Biochemist: How does a binder grip a surface of small alanines, a proline and greasy side chains, interspersed with polar groups that cost energy to strip of water? That is the problem on this Lactobacillus nitroreductase domain-containing protein.

Target: MKFTKLLKSRKSIRTYTGKPADKKQVKKIIEAAELAPVACGLYENYQLTIINDPKLLKEIDQEAAMIFGDLESHPLYGVPTLILVSAKKQDEMAYASAGIIAHNMVLAAENKGLGACYLFGAAAALAAHPETVMKLDLPAGFMPVCGVGIGETEEELTIRDQKLDRIGINEI

Starting binder, an 84-residue minibinder: MSEEDEREAERILRRLEELRREMEEILEKEELSEEDKRRLVEAFQEVAMLEFRLMSKFGIFGAREIREARKVGIEAQLRVIESR

Predicted complex (target, then binder):
Amino acid sequence: MKFTKLLKSRKSIRTYTGKPADKKQVKKIIEAAELAPVACGLYENYQLTIINDPKLLKEIDQEAAMIFGDLESHPLYGVPTLILVSAKKQDEMAYASAGIIAHNMVLAAENKGLGACYLFGAAAALAAHPETVMKLDLPAGFMPVCGVGIGETEEELTIRDQKLDRIGINEI
Amino acid sequence: MSEEDEREAERILRRLEELRREMEEILEKEELSEEDKRRLVEAFQEVAMLEFRLMSKFGIFGAREIREARKVGIEAQLRVIESR
Repeated sequence: MKFTKLLKSRKSIRTYTGKPADKKQVKKIIEAAELAPVACGLYENYQLTIINDPKLLKEIDQEAAMIFGDLESHPLYGVPTLILVSAKKQDEMAYASAGIIAHNMVLAAENKGLGACYLFGAAAALAAHPETVMKLDLPAGFMPVCGVGIGETEEELTIRDQKLDRIGINEI
Repeated sequence: MSEEDEREAERILRRLEELRREMEEILEKEELSEEDKRRLVEAFQEVAMLEFRLMSKFGIFGAREIREARKVGIEAQLRVIESR
């Protein structure tokens, strides 16, 4: 897909069929994450965790709903695959770098015709549940920062007539 | 923001400072009791709920109180995980 077409088609997908991304698709998404810039080039400070287990996904979803104060909500939107970005140090540079990594994954997933959505709040909520974090088997000192939900969707990813001029711009 | 919203946001920011200090005091201990671990988890869960409320209701992100409470809360969770 042309890059401009991808940017014009990208949207946060919140409806999924339940079919997870296959291994080839996940590999391409991970390659995109690895090509993201990170602060000081310290890639060893980041960890990606691919979660396809429906039971663990349900647990994460329920825990986020509890933190958000709406037990009937589904903060993961029923994604069948979650790719978490964890960091060894949770400073401002780690949050910025993890966001760049995650958005590369969003673009790569939607370029392949998958639905994707960026998830910050659910990853933050997960970090408040150490028993669930232990199930991620992260290296010592790593904790979740954000993530991307991905999967098959029946929603069409077509060029949208998106409104521009929503970010203030001044020239010096 | 209305004056009422500003007062609620200020109360939440003060609560975040209280939670951060409480977690820091517990973390100074050489050994954590099971009650200490339970309190660290509960405190950070409250931090997470308050952070979400500041963001969702008031559009407040990245305030000093949020960043500091989260940093201590992450340290607390790592300490709890490592103690198992």

Structural biologist: The binder approaches with its second and third helices. All structures and binding effects here are computed, not measured. Mutations are always in the binder, and the template, our best design so far, is initially the starting sequence.

Biochemist: Would leucine in place of Phe44 and Ile74, glutamate in place of Arg70 and lysine in place of Arg84 compromise the binder's hold?

Structural biologist: Likely, and severely. On helix 2, Phe44 covers target Ala127 and Ala128, whereas leucine only grazes the surface, perhaps too small to cover it. Binder Gln45 also loses its hydrogen bond to the target backbone. Leu74 and Lys84 keep the old packing partners.

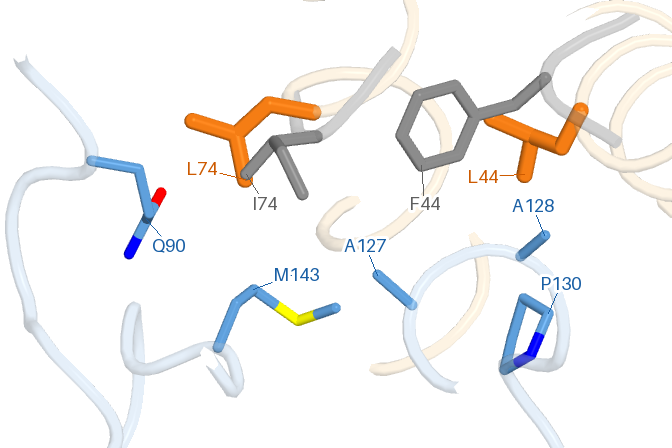
Leucines in place of Ile74 and Phe44 near target Gln90, Met143, Ala127 and Ala128, with old side chains gray, new ones orange and target residues blue. These views use one predicted model apiece and draw its polar contacts as dashes; the text counts only contacts that most of the models share.

Biochemist: Does tyrosine in place of Phe44, with glutamate in place of Met49 and Val80, weaken or strengthen binding?

Structural biologist: It is predicted to weaken it greatly, with no reliable pose. Met49 and Val80 normally touch target Ile67 and Pro130, so carboxylates there might shed water without finding a partner.

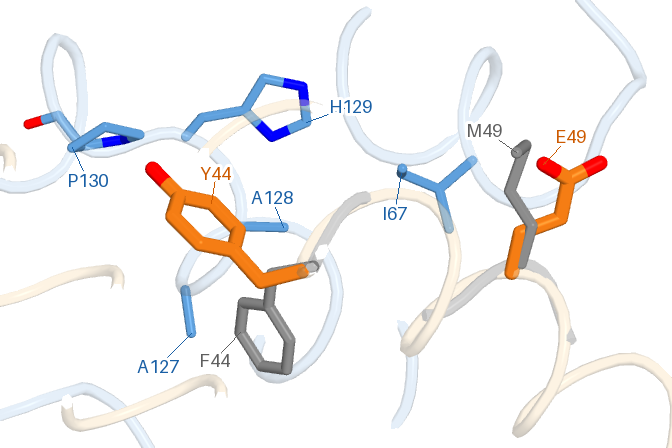
Tyrosine in place of Phe44 and glutamate in place of Met49, overlaid on the template's pose near target Ile67, Ala127 and Ala128.

Biochemist: Is methionine in place of Gln45, arginine in place of Glu51 and valine in place of Leu78 affinity-enhancing or affinity-reducing?

Structural biologist: Expected to be reducing. Gln45 hydrogen-bonds to the backbone of target Ala128; methionine lacks the amide and shifts to target Met66. Binder Val80 also leaves target Pro130. New hydrogen bonds elsewhere, and Arg51 reaching target Phe120, apparently don't compensate.

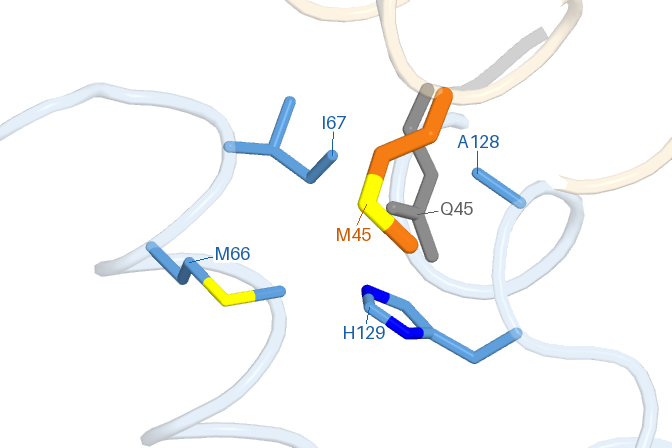
Methionine in place of Gln45, near target Met66, Ile67 and Ala128.

Biochemist: Does a variant with methionine in place of Gln45, threonine in place of Leu78 and valine in place of Ile81 retain less affinity?

Structural biologist: Far less, by prediction, and its placement is uncertain. On helix 3, Ile81 ordinarily rests against target Pro130, Val133 and Met134, and Leu78 against Gly141 and Met143. Shortening both may thin that nonpolar contact.

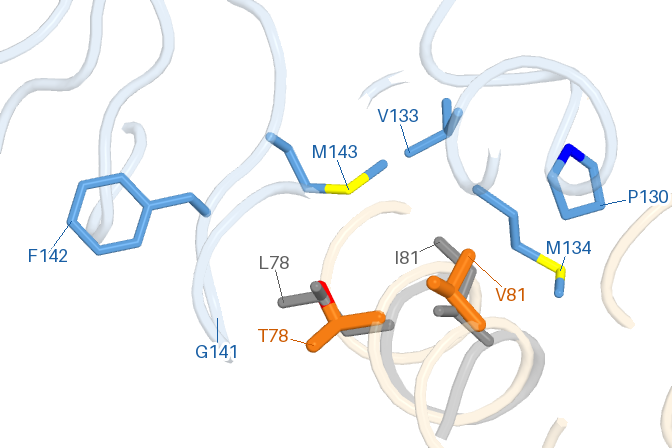
Valine in place of Ile81 and threonine in place of Leu78, near target Val133, Met134 and Met143.

Biochemist: Would tyrosine in place of Phe44, threonine in place of Arg67 and phenylalanine in place of Ile81 loosen the hold?

Structural biologist: Probably, by a lot. Threonine cannot replace Arg67's salt bridge to target Glu92. Tyr44 loses target Ala127, and Phe81 trades target Met134 for Met143, while binder Val80 slips off target Pro130.

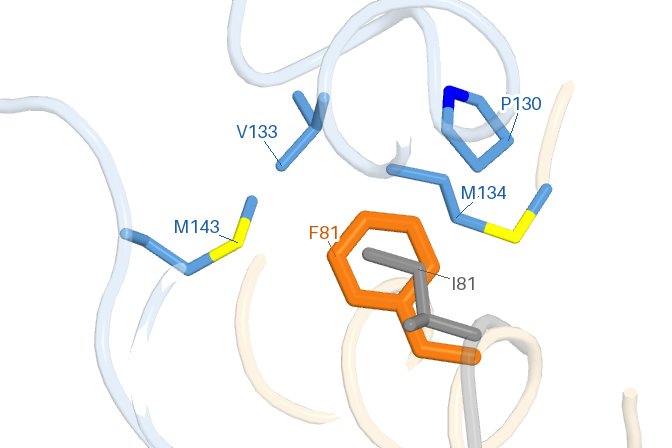
Phenylalanine in place of Ile81, near target Pro130, Val133, Met134 and Met143.

Biochemist: Is binding weaker or stronger with lysine in place of Glu51, leucine in place of Phe52, phenylalanine in place of Leu78 and threonine in place of Ile81?

Structural biologist: Much weaker in the prediction, which finds no dependable arrangement. Plausibly, removing Phe52's ring from target Phe68 and bringing a hydroxyl to Ile81's greasy patch both cost something.

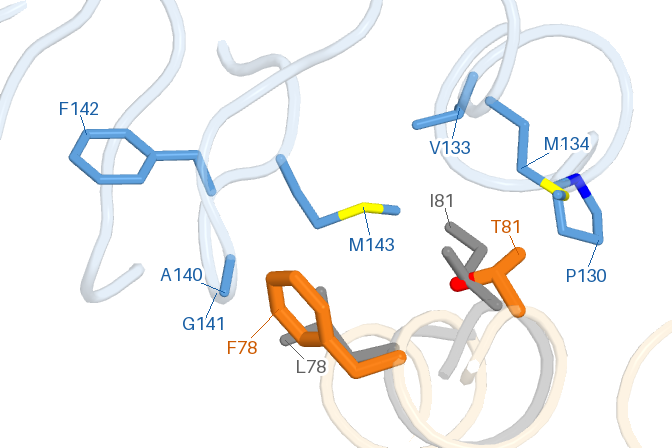
Threonine in place of Ile81 and phenylalanine in place of Leu78, overlaid on the template's pose near target Val133, Met134 and Gly141.

Biochemist: Should glycine in place of Ala48, methionine in place of Arg67 and tyrosine in place of Leu78 enhance or reduce affinity?

Structural biologist: A reduction is expected. Glycine nearly loses target Ile67 and generally destabilizes helices. The salt bridge to target Glu92 disappears, and Tyr78 leaves target Met143 for Ala140. New polar contacts from binder Arg70 and Arg84 seem insufficient.

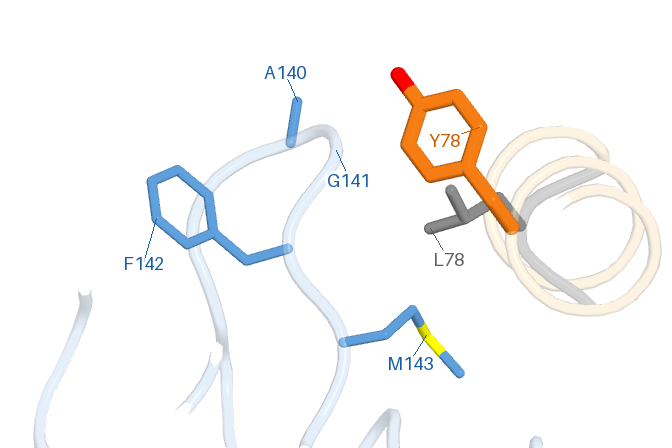
Tyrosine in place of Leu78, near target Ala140, Gly141 and Met143.

Biochemist: Is less affinity retained with tryptophan in place of Phe44, lysine in place of Met49, tyrosine in place of Arg67 and valine in place of Ile81?

Structural biologist: Yes, much less is predicted. Tyr67 touches target Glu92 but cannot pair with its charge. Yet Trp44 gains a hydrogen bond to the backbone of target Ala127, and Lys49 and Val81 keep the old partners, so contacts explain this only partly.

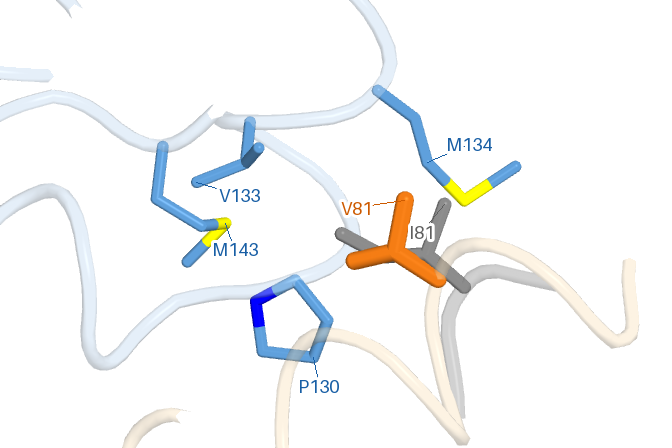
Valine in place of Ile81, near target Pro130, Val133 and Met134.

Biochemist: Would tyrosine in place of Phe44, glutamine in place of Arg70 and phenylalanine in place of Ile81 compromise the hold?

Structural biologist: Likely, and heavily. Gln70 finds no lasting partner, and again Tyr44 loses target Ala127 and Phe81 loses target Met134. Arg67 is intact this time, which casts suspicion on the aromatic pair without separating them.

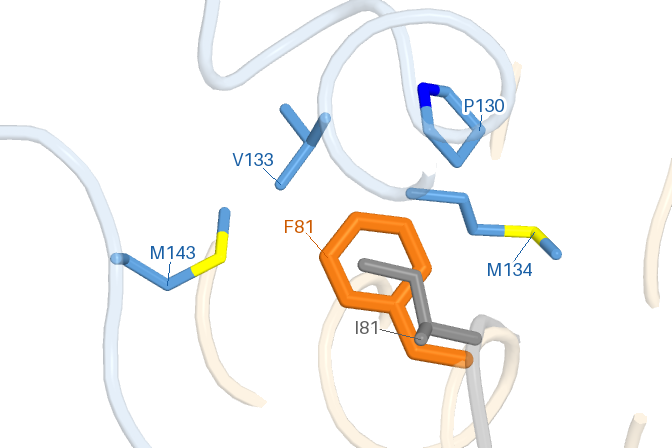
Phenylalanine in place of Ile81, beside target Pro130, Val133, Met134 and Met143.

Biochemist: Does tyrosine in place of Arg70, serine in place of Gln77 and glutamine in place of Leu78 weaken or strengthen binding?

Structural biologist: It is predicted to strengthen it, making this the template. Arg70 only brushed the target; tyrosine lies against target Ala124 and hydrogen-bonds to its backbone. Ser77 gives up target Met143 but bonds to the Ala127 backbone. Gln78 keeps target Met143 and bonds to the Gly141 backbone. Satisfying exposed peptide groups may repay their lost water, though no single mutation can take the credit.

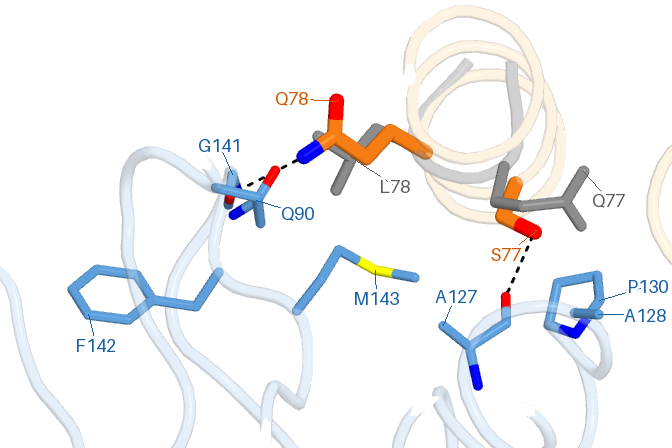
Glutamine in place of Leu78 and serine in place of Gln77, near target Ala127, Gly141 and Met143.

Biochemist: Is histidine in place of Gln45, arginine in place of Ala48, methionine in place of Ser77 and threonine in place of Arg84 enhancing or reducing?

Structural biologist: Expected to be sharply reducing. Binder positions 45, 70 and 77 all lose their backbone hydrogen bonds, and position 84 loses the template's salt bridge to target Glu131. Bulky Arg48, now reaching target Ala124, might disturb binder Tyr70.

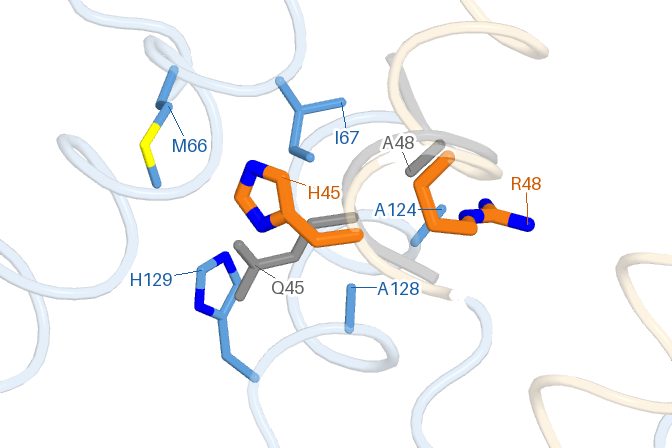
Histidine in place of Gln45 and arginine in place of Ala48, near target Ile67, Ala124 and Ala128.

Biochemist: Does the variant with methionine in place of Phe52, arginine in place of Tyr70 and Ser77, and valine in place of Ile81 retain less affinity?

Structural biologist: Far less is predicted, without a trustworthy pose. Arginine may be too long for serine's spot against target Ala127, and the rings facing target Phe68 and Ala124 are gone.

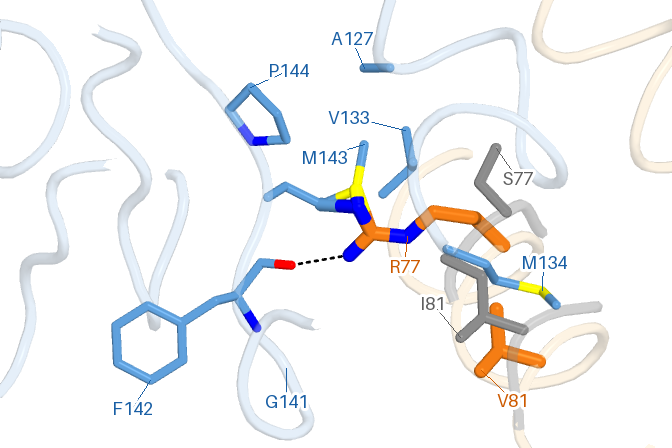
Arginine in place of Ser77 and valine in place of Ile81, near target Ala127, Val133 and Met134.

Biochemist: Would leucine in place of Met49, isoleucine in place of Tyr70 and Gln78, and lysine in place of Ile74 compromise the hold?

Structural biologist: Yes, probably. Lys74 adds hydrogen bonds to target Gln90, Tyr95 and the Pro144 backbone, but the isoleucines forfeit those to target Ala124 and Gly141. Confining lysine's charge may also be costly. Leu49 keeps target Ile67.

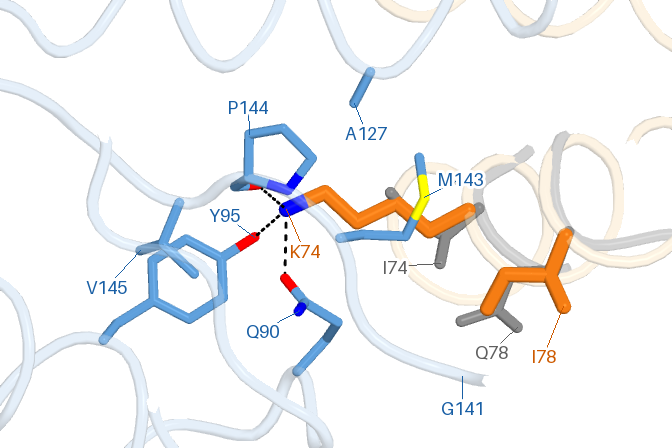
Lysine in place of Ile74 and isoleucine in place of Gln78, near target Gln90, Tyr95, Gly141 and Pro144.

Biochemist: Does alanine in place of Glu28 and Arg84, arginine in place of Met49 and methionine in place of Glu51 weaken or strengthen binding?

Structural biologist: It strengthens predicted binding, and becomes the template. The contacts don't explain why. Arg49 keeps target Ile67, Met51 only skims target Ala124, and Ala28 lies outside the interface. Ala84 still meets target Met134, but the Glu131 salt bridge is lost, as is binder Tyr70's hydrogen bond, so neither seems essential.

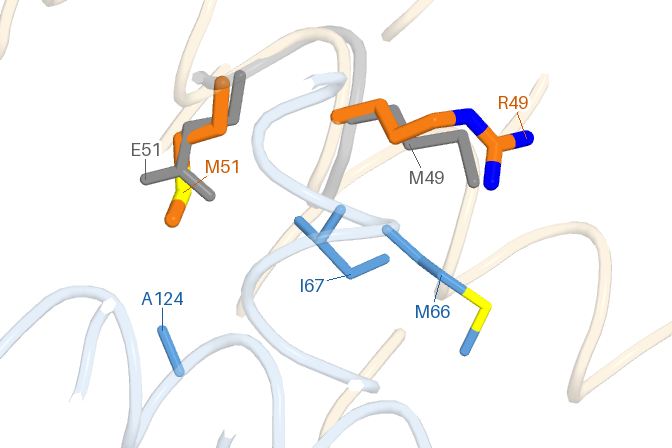
Arginine in place of Met49 and methionine in place of Glu51, near target Ile67 and Ala124.

Biochemist: Is arginine in place of Phe44, valine in place of Ala48, histidine in place of Arg49 and tyrosine in place of Ile81 enhancing or reducing?

Structural biologist: Expected to be strongly reducing, with the binding mode unresolved. Charge over target Ala127 and Ala128, or crowding around target Ile67 and Val133, could be responsible.

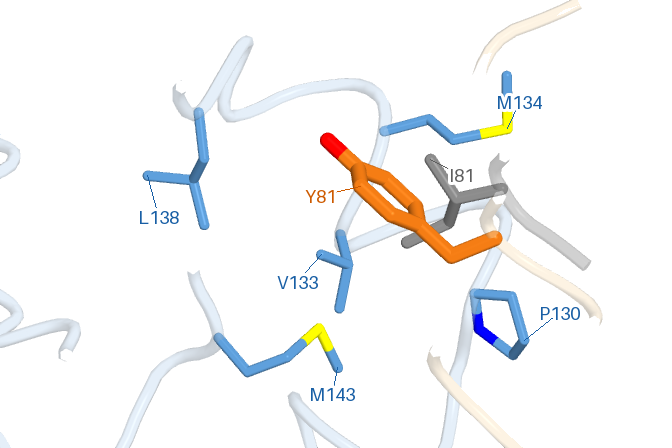
Tyrosine in place of Ile81, near target Pro130, Val133 and Met134.

Biochemist: Which design comes out best?

Structural biologist: The one carrying Ala28, Arg49, Met51, Tyr70, Ser77, Gln78 and Ala84. Its modelled interface is confident, and its predicted binding far exceeds that of the start.

Final binder: MSEEDEREAERILRRLEELRREMEEILAKEELSEEDKRRLVEAFQEVARLMFRLMSKFGIFGAREIREAYKVGIEASQRVIESA

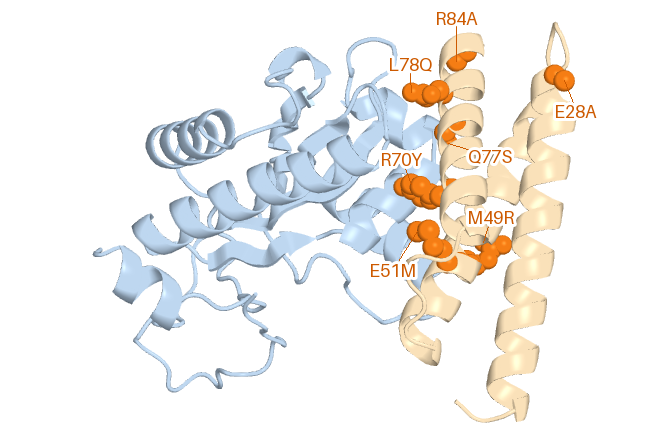
The final complex, with the target pale blue, the binder pale orange and side chains that differ from the start as orange spheres.

Biochemist: So what does this target want?

Structural biologist: The predictions favor close nonpolar packing: binder Phe44 over target Ala127 and Ala128, small Ala48 against target Ile67, Phe52 against target Phe68, Tyr70 on target Ala124, Ile74 on target Met143, and Val41, Val80 and Ile81 around target Pro130. They also favor neutral hydrogen-bonding side chains, Gln45, Ser77 and Gln78, facing the target backbone, and binder Arg67 pairing with target Glu92. Positions 49 and 84 look more tolerant.

Avoid replacing Phe44 or Ile81, since every variant that does so fares far worse in prediction, and be wary of bulk at 48 or 77 and charge against nonpolar patches. Because mutations always come in groups, each preference remains an inference.